User: The target is a PglD N-terminal domain-containing protein from Bacteroidota.

Target sequence: MMKLYIVGAGNVGGYIAYHAEEMGEYKLCGFLDDDETKLGIEIYHLPVIGNVGYLLNTTKEVAVVIAIANSVVKKFIVNKLSQNKLIRFPAFIHPSVWIGKNVKVGDGAIIYPGVTINYEAFIGNFVTINMNSTIGHNCNLMDYSTLSPGVDCGGFTQLGEQSFLGIGSSTLQSVKIGQNTIVGGGAMVIDDIPDNVIAAGVPAKVIKYH

Starting minibinder sequence: SIEPGEKMDLAKLREWVEEEFGLSPDDYEIYTFRDGDREYFFVAEADEDSFAAEDVLIFEVKNGRLQSVEEFEPR

In silico complex, binder last:
């Protein structure tokens, strides 16, 4: 069994700690964190066993899951760890997920229970799709994007890199949501949303540029 | 206020964040990453889903001293 290390001991890390063996044959070794005050503390019955930089020097092939919700932090850590080609970033797809034909799922994706993904959707690298979200046919969820629980994407929805769909939000068919964009919880996206904004409401409107 | 060259560690950063922004410990997260003699501290508000695409403050520290503070906007 390949050794698995978890980066991040928050809620995503807890999900992985409890359920990783349901999603693949891994030897779950523990958490890695650079906060010295956490070293040796057990979280979800697993110890924090070292800092994240420890992996930069591994001479053995290992699996790592980046269980950090913040896309900026996640992307930074992935870029650093990718310098060591012995580090693998497998996807963690819960067995209850329904996946249609010709769907592609990228490295490092975390796909929670109850998610359904219709045919020909593309799920990018390090995408997180939380519980009970529905991904319509031909959707394109770009790298480091995040869907909160209960999100419904209409077919041909495009979600830009590092963008975020809040809990219970929805899209009509064929909308494009730009990169680095946040859609607030409960919002209904009926038209394209530009890059670098926060949009909210029913129907969703831009409320802030960032 | 903090300036490049000042001593900076995680404890001082938490104190500064709480004072500067009026936050309690439960209102924010700090992520750390050490790369050799450099440390990076990422400060984001504590709502893991809402911070996926929001601004993050990035503190670069070398040998225990603040080098830069940058607001990183997702791109």
């Amino acid at each position: 069994m390949m050794k698995l290390y978890i980066v991040g001991a928050g809620n995503v890390g807890g999900y992985i700690a409890y359920h990783a063996e349901e999603m693949g044959e891994y030897k779950l070794c523990g958490f890695l964190d650079d906060d010295e005050t956490k070293l040796g503390i057990e979280i979800y019955h697993l110890p924090v066993i070292g800092n994240v930089g420890y992996l930069l020097n591994t001479t053995k092939e290992v699996a790592v899951v980046i269980a950090i919700a913040n896309s900026v932090v996640k992307k930074f850590i992935v870029n650093k760890l990718s310098q060591n080609k012995l580090i693998r970033f497998p996807a963690f797809i819960h067995p209850s997920v329904w996946i249609g034909k010709n769907v592609k799922v990228g490295d490092g994706a975390i796909i929670y229970p109850g998610v359904t993904i219709n045919y020909e959707a593309f799920i990018g690298n390090f995408v997180t799709i939380n519980m009970n979200s529905t991904i319509g046919h031909n959707c394109n969820l770009m790298d480091y994007s995040t869907l909160s629980p209960g999100v419904d994407c209409g077919g041909f929805t495009q979600l830009g890199e590092q963008s975020f769909l809040g809990i219970g939000s929805s899209t009509l068919q064929s909308v494009k949501i730009g990169q680095n964009t946040i859609v607030g919880g409960g919002a209904m996206v009926i038209d394209d949303i530009p890059d670098n904004v926060i949009a909210a409401g029913v129907p969703a409107k831009v409320i802030k540029y960032h | 206020s903090i300036e490049p060259g000042e001593k900076m560690d995680l404890a001082k950063l938490r104190e500064w964040v709480e004072e500067e922004f009026g936050l309690s410990p439960d209102d924010y997260e700090i992520y750390t990453f050490r790369d050799g003699d450099r440390e990076y501290f990422f400060v984001a508000e504590a709502d893991e889903d809402s911070f996926a695409a929001e601004d993050v403050l990035i503190f670069e520290v070398k040998n225990g001293r603040l080098q830069s503070v940058e607001e990183f906007e997702p791109r």

Model: Every structure and binding effect discussed here is computed rather than measured.

User: What does M8L + P74E do to the binder?

Model: It is predicted to be neutral, so the starting design remains the baseline. Both binder residues sit in loops: M8 has no consistent partner, while P74 rests against target N180. The mutant's placement is uncertain, leaving its new contacts unknown.

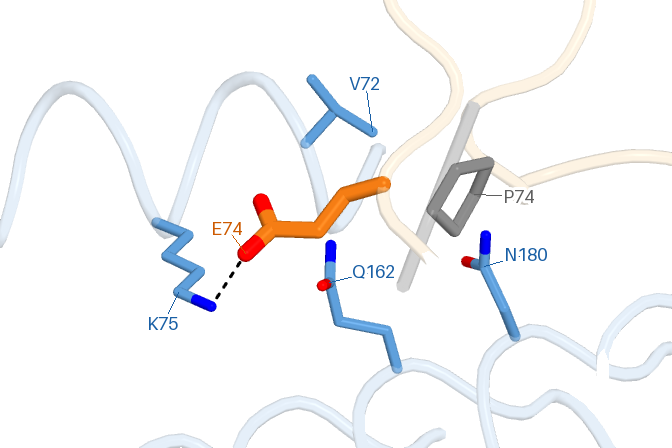
Binder edit P74E, with the old side chain in gray, the new one in orange, and target V72, K75, Q162 and N180 in blue. These views use one predicted model apiece and draw its polar contacts as dashes; some don't hold up in repeat predictions, and the text doesn't count them.

User: And E54L + P74E?

Model: Computed binding is about the same, and neither edit is kept. Binder loop residues E54 and P74 lose their packing against target I182 and N180, respectively, while the backbone of binder F33 gains a hydrogen bond to target D34. The loop contacts may be minor, or the new bond may compensate.

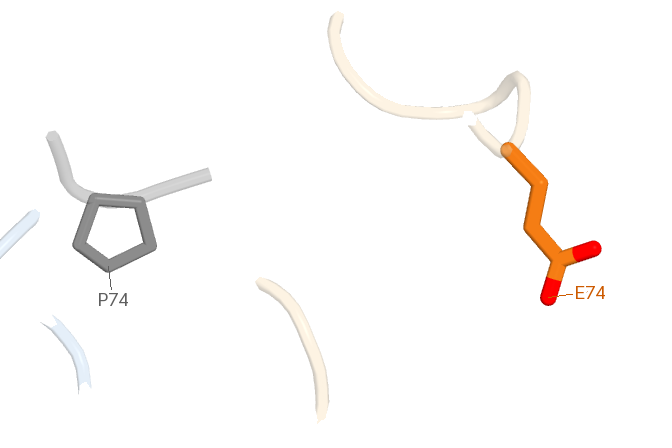
Binder edit P74E, with the old binder superimposed on the new pose and no target residue near enough to draw.

User: How does A44S + E48L + D55N fare?

Model: It underperforms in silico and is dropped. Binder loop residue E48 packs against and hydrogen-bonds to target N11, whereas binder A44 in strand 2 and D55 in a loop only graze target N70 and H210. Leucine cannot supply that side-chain bond, a possible cost, but the mutant has no reliable pose to confirm it.

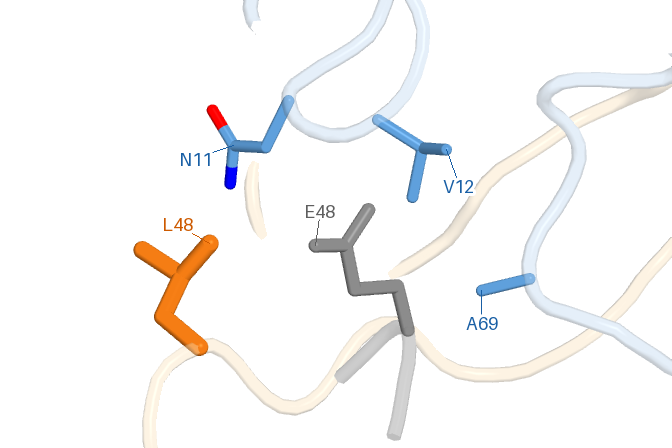
Binder edit E48L, overlaid on the earlier pose beside target N11, V12 and A69.

User: What about Y40Q + A44H?

Model: Computed binding goes down, so the baseline stands. Both edits lie in binder strand 2, where Y40 leans on target F76 and A44 brushes target N70. Glutamine gives up an aromatic ring and histidine adds bulk. Either could hurt, and the new arrangement is unresolved.

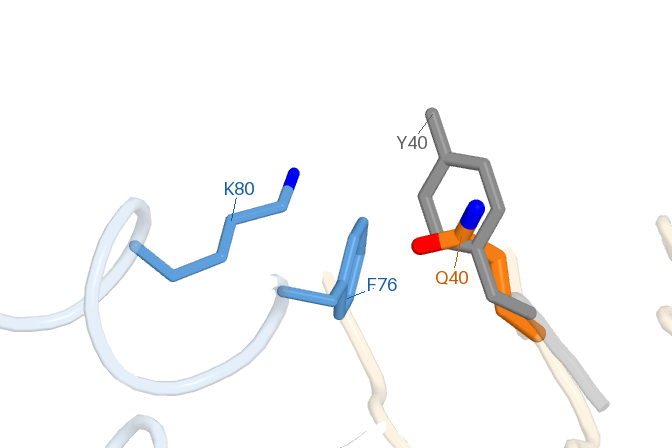
Binder edit Y40Q with target F76 and K80.

User: What happens with Y31F + A52N?

Model: The pair is predicted to be neutral and is not adopted. Binder Y31 in strand 1 nestles against target I68 and V73. Binder loop residue A52 touches target F164 and hydrogen-bonds through its backbone to target S71. The mutant's contacts are uncertain, but keeping a ring at position 31 may suffice without the hydroxyl.

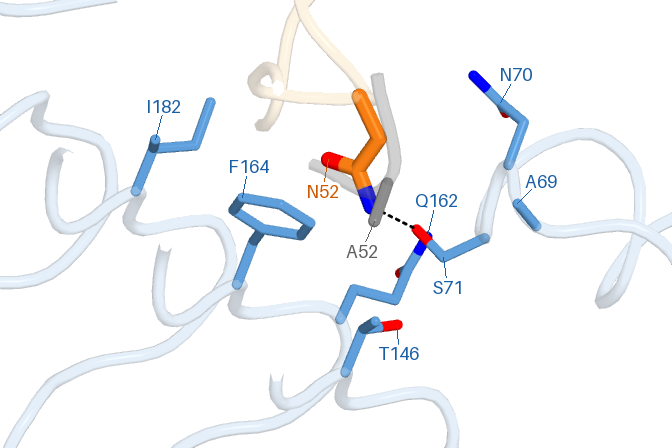
Binder edit A52N amid target residues including N70, S71, F164 and I182.

User: And E48F + E54L?

Model: Computed binding holds level, as does the baseline. In the binder's loop, F48 loses glutamate's contacts with target N11, while L54 still meets target I182. Binder F51 gains packing against target G184 and A200, and binder F33 trades contact with target F76 for a backbone hydrogen bond to target D34. The bond to target N11 thus appears replaceable.

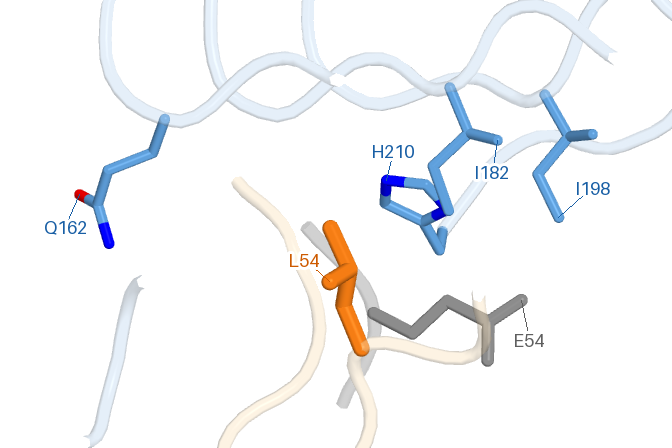
Binder edit E54L with target Q162, I182, I198 and H210.

User: What does F33Y + D35L + E73I give?

Model: It is expected to reduce affinity and is discarded. In binder strand 1, F33 sits against target V52, F76 and K80, and D35 forms a salt bridge with that lysine. Binder loop residue E73 only skims target H210. The mutant cannot be placed reliably, but a hydroxyl in a greasy patch or the missing charge could be responsible.

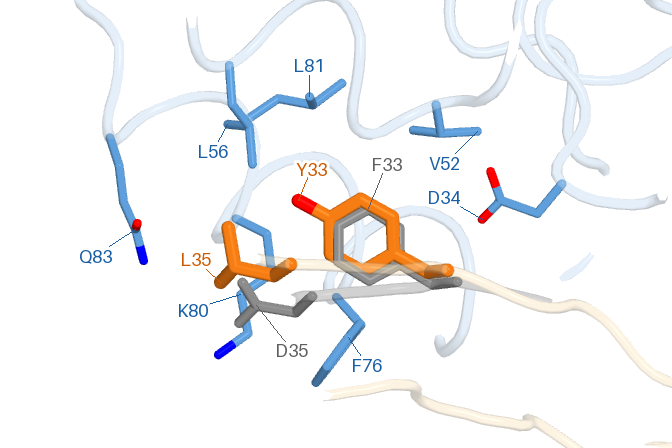
Binder edits F33Y + D35L with target residues including V52, F76 and K80.

User: How about F33E + E54L?

Model: This mutant is predicted to be deleterious and is left behind. Its pose is unclear, but E54L, at the binder's contact with target I182, also appears in neutral mutants. Suspicion therefore falls on F33E, which would replace a ring with a carboxylate beside the hydrophobic target residues V52 and F76.

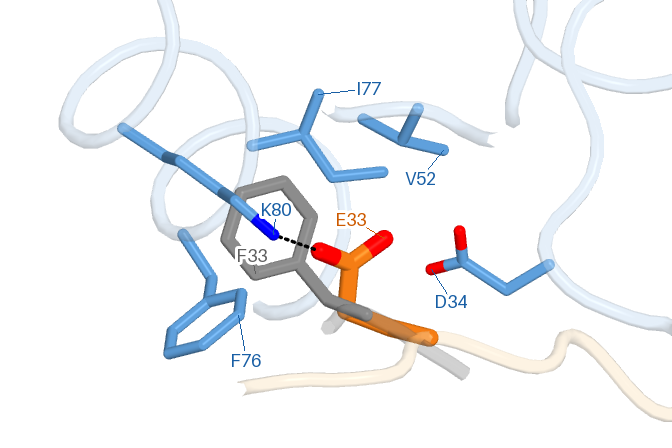
Binder edit F33E with target D34, V52, F76, I77 and K80.

User: And D35E + R75F?

Model: It matches the baseline in silico and is not kept. Binder E35 preserves the salt bridge to target K80 and also reaches target L56. At the binder's tail, R75's backbone hydrogen bond to target N180 gives way to glancing contacts from F75. Either acid seems acceptable at binder position 35.

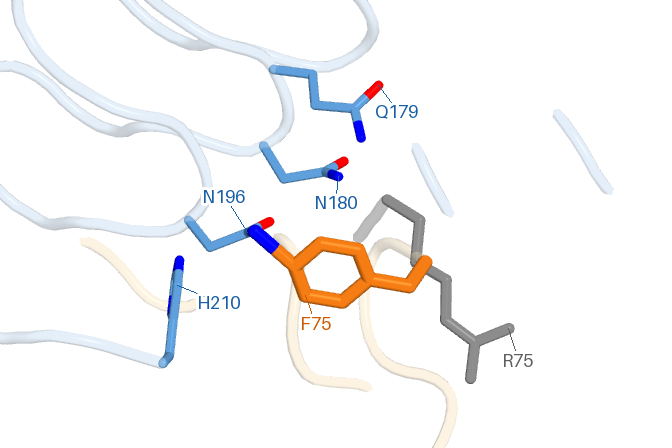
Binder edit R75F with target Q179, N180, N196 and H210.

User: What is the effect of D35L + S50Q?

Model: Computed binding goes down, and the baseline is unchanged. Binder S50, in a loop, hardly meets target F164, whereas binder D35 pairs with target K80. Losing that charge pair is the likelier cause, although there is no dependable pose and neither edit is tested alone.

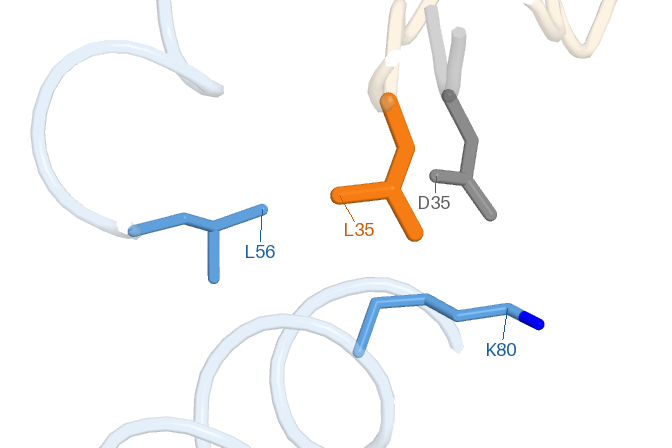
Binder edit D35L with target L56 and K80.

User: What about T32I + K62V?

Model: It outperforms in silico and becomes the baseline. In binder strand 1, T32 only grazes target D33, D34 and D35, but I32 packs against the latter two. Neighboring binder R34 adds a hydrogen bond to the backbone of target D34. Binder position 62 in strand 3 has no lasting contact before or after, so a snugger fit of isoleucine along this acidic target loop is the more plausible explanation.

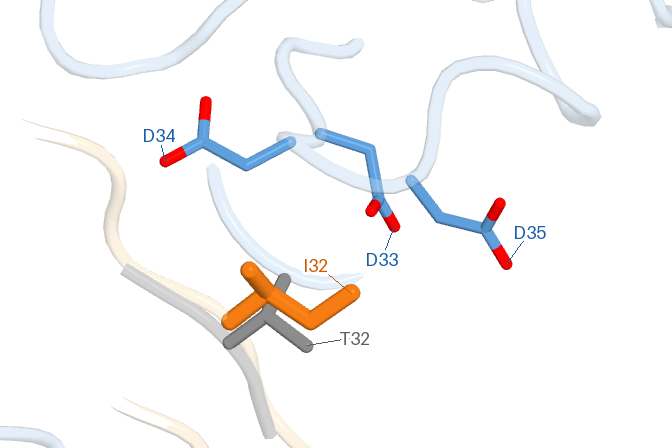
Binder edit T32I with target D33, D34 and D35.

User: How does I32S + A52Y compare?

Model: Computed binding goes down sharply, so both edits are rejected. Serine is probably too small to reproduce binder I32's packing against target D34 and D35. Binder A52 now just brushes target N70, and tyrosine might crowd that loop. Without a trustworthy pose, both remain guesses.

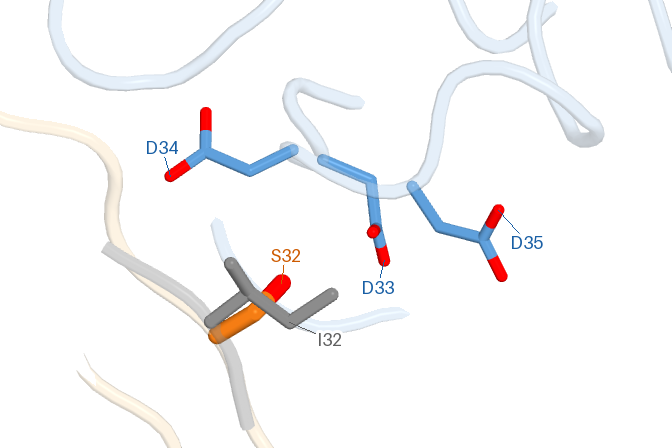
Binder edit I32S with target D33, D34 and D35.

User: And A44V + P74E?

Model: Affinity is expected to stay about the same, and the baseline holds. Binder V44 meets target N70 more fully than alanine does, but binder E74 loses proline's packing against target N180 and merely skims target Q162. Binder Y40 gains target K80 as a partner while binder F33 loses target F76, so the changes may cancel.

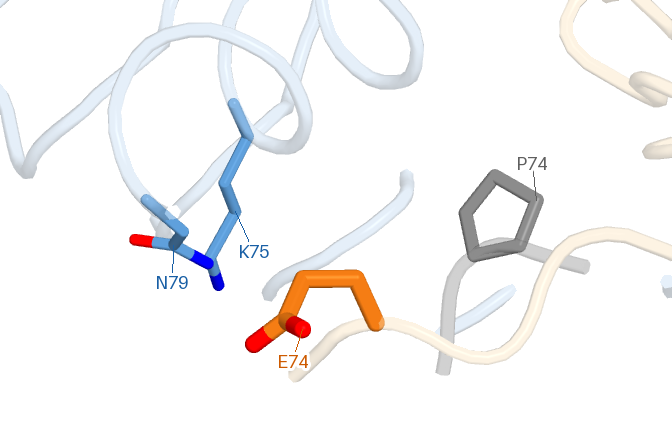
Binder edit P74E near target K75 and N79, with the old binder superimposed on the new pose.

User: What does Y31H + D49I do?

Model: It is predicted to be deleterious and is set aside. Binder H31 keeps tyrosine's contact with target V73 but loses target I68. Binder loop position 49 has no steady partner in either form. The smaller, more polar ring probably covers this hydrophobic patch less well.

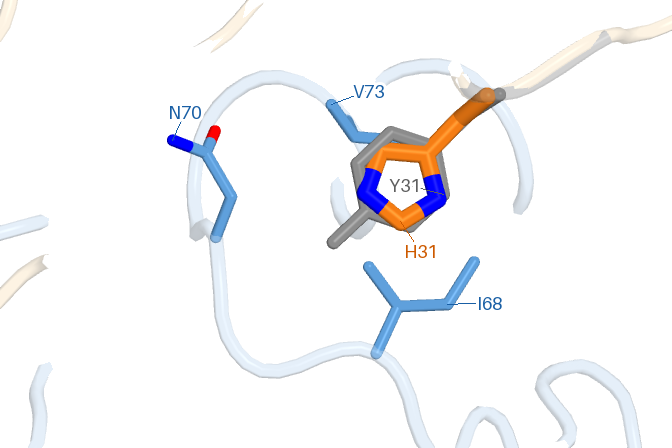
Binder edit Y31H with target I68, N70 and V73.

User: How about F33T + F51M + F72M?

Model: It underperforms badly in silico and is dropped. Each edit removes a binder ring: F33 from target V52, F76 and K80, loop residue F51 from target I182 and I198, and F72 in strand 4 from target V72. Lost aromatic packing is a reasonable inference, but the new pose is uncertain and no single edit can be blamed.

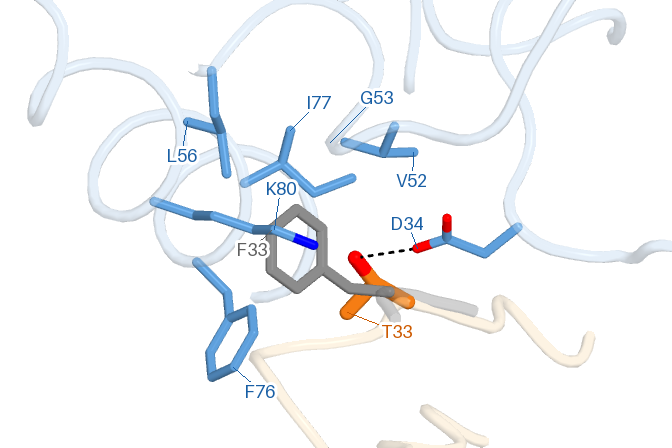
Binder edit F33T with target residues including V52, G53, F76 and K80.

User: What happens with D35E + I58Q + R75H?

Model: Computed binding goes up, and all three edits enter the baseline. Binder D35 has no steady contact in the preceding baseline, whereas the longer E35 packs against target K80 and forms a salt bridge with it. Binder H75 loses arginine's backbone hydrogen bonds to target Q179 and N180, while binder P74 gains contact with target H210. Binder position 58 in strand 3 stays unengaged. The restored bridge may help, which would fit the neutral result for D35E + R75F, where the bridge already exists.

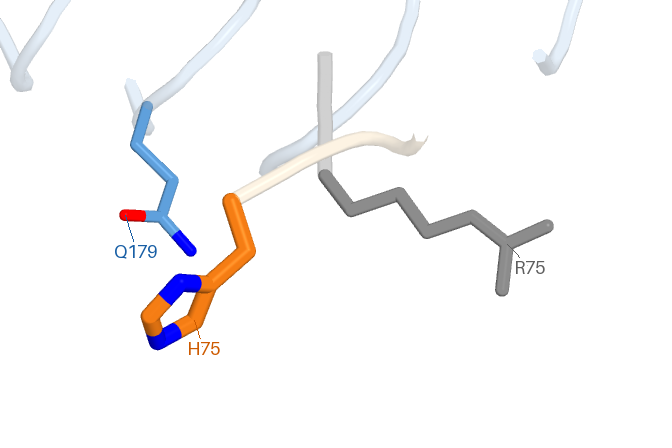
Binder edit R75H near target Q179, with the old binder superimposed on the new pose.

User: And E54I + E73Q?

Model: This pair is expected to enhance affinity and is carried forward. The pose shifts, and binder loop position 73, previously unengaged, now hydrogen-bonds to the backbone of target N180 and lies against target N180 and H210. Binder H75 gains backbone hydrogen bonding with target S71 and packing against target F164, while binder P74 leaves target H210. Binder I54 lacks even glutamate's faint contact with target I182 and I198. A better-anchored tail may explain the gain, though either edit could drive the shift.

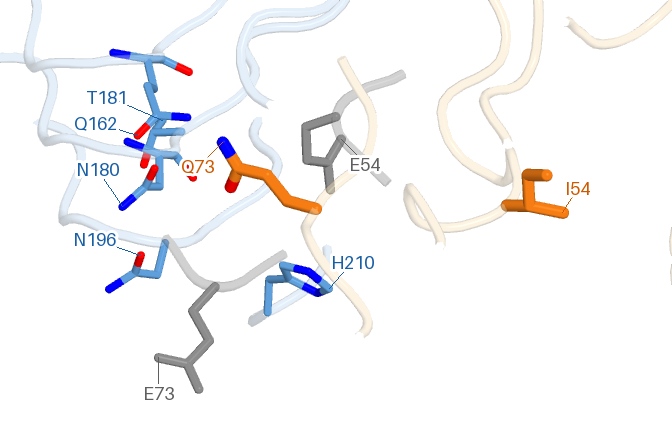
Binder edits E54I + E73Q near target residues including N180 and H210, with the old binder superimposed on the new pose.

User: What about E35A + F72L?

Model: It is predicted to be strongly deleterious, so the baseline stays. Binder A35 loses the salt bridge to target K80, although binder L72 still touches target V72. The pose shifts and binder Q73 lets go of target N180 and H210. New packing of binder R34 against target E36 and binder P74 against target N180 apparently cannot compensate.

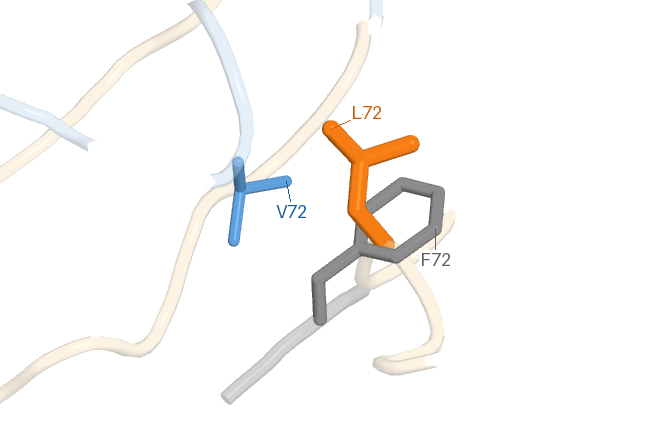
Binder edit F72L near target V72, with the old binder superimposed on the new pose.

User: Which design is best overall?

Model: The one carrying T32I + D35E + E54I + I58Q + K62V + E73Q + R75H. It far outperforms the starting design in silico, and its interface is confidently predicted.

Final sequence: SIEPGEKMDLAKLREWVEEEFGLSPDDYEIYIFREGDREYFFVAEADEDSFAAIDVLQFEVVNGRLQSVEEFQPH

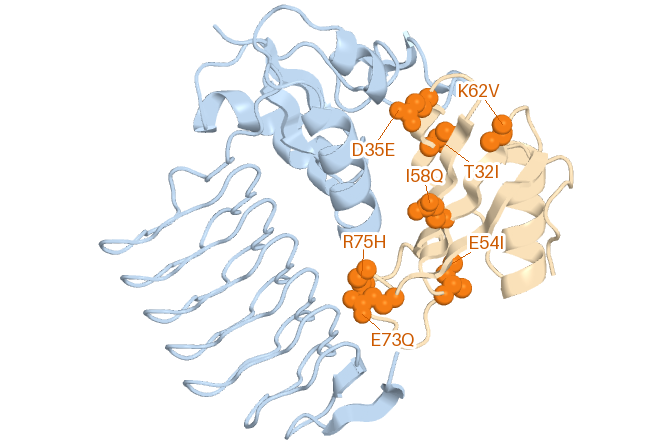
The whole final complex, with the target in pale blue, the binder in pale orange, and side chains that differ from the start as orange spheres.

User: What does this target want from a binder?

Model: The predictions favor an aromatic sheet face over the target's hydrophobic surface: binder Y31 against target I68 and V73, binder F33 against target V52, G53, F76 and K80, and binder Y40 and F42 around target F76. Binder V56 and F72 cover target V72.

Around that core, they favor isoleucine at binder position 32 and hydrogen bonding from binder R34 along the target's D34 loop, plus an acid at binder position 35 that reaches target K80. In the tail, they favor a neutral amide at binder position 73 bonding to the backbone of target N180, with binder H75 against target S71 and F164.

They disfavor mutants that replace binder F33, strip the charge from position 35, or put smaller polar residues at positions 31, 32 or 40. Because the edits always come in combination, each of these single-position preferences remains an inference.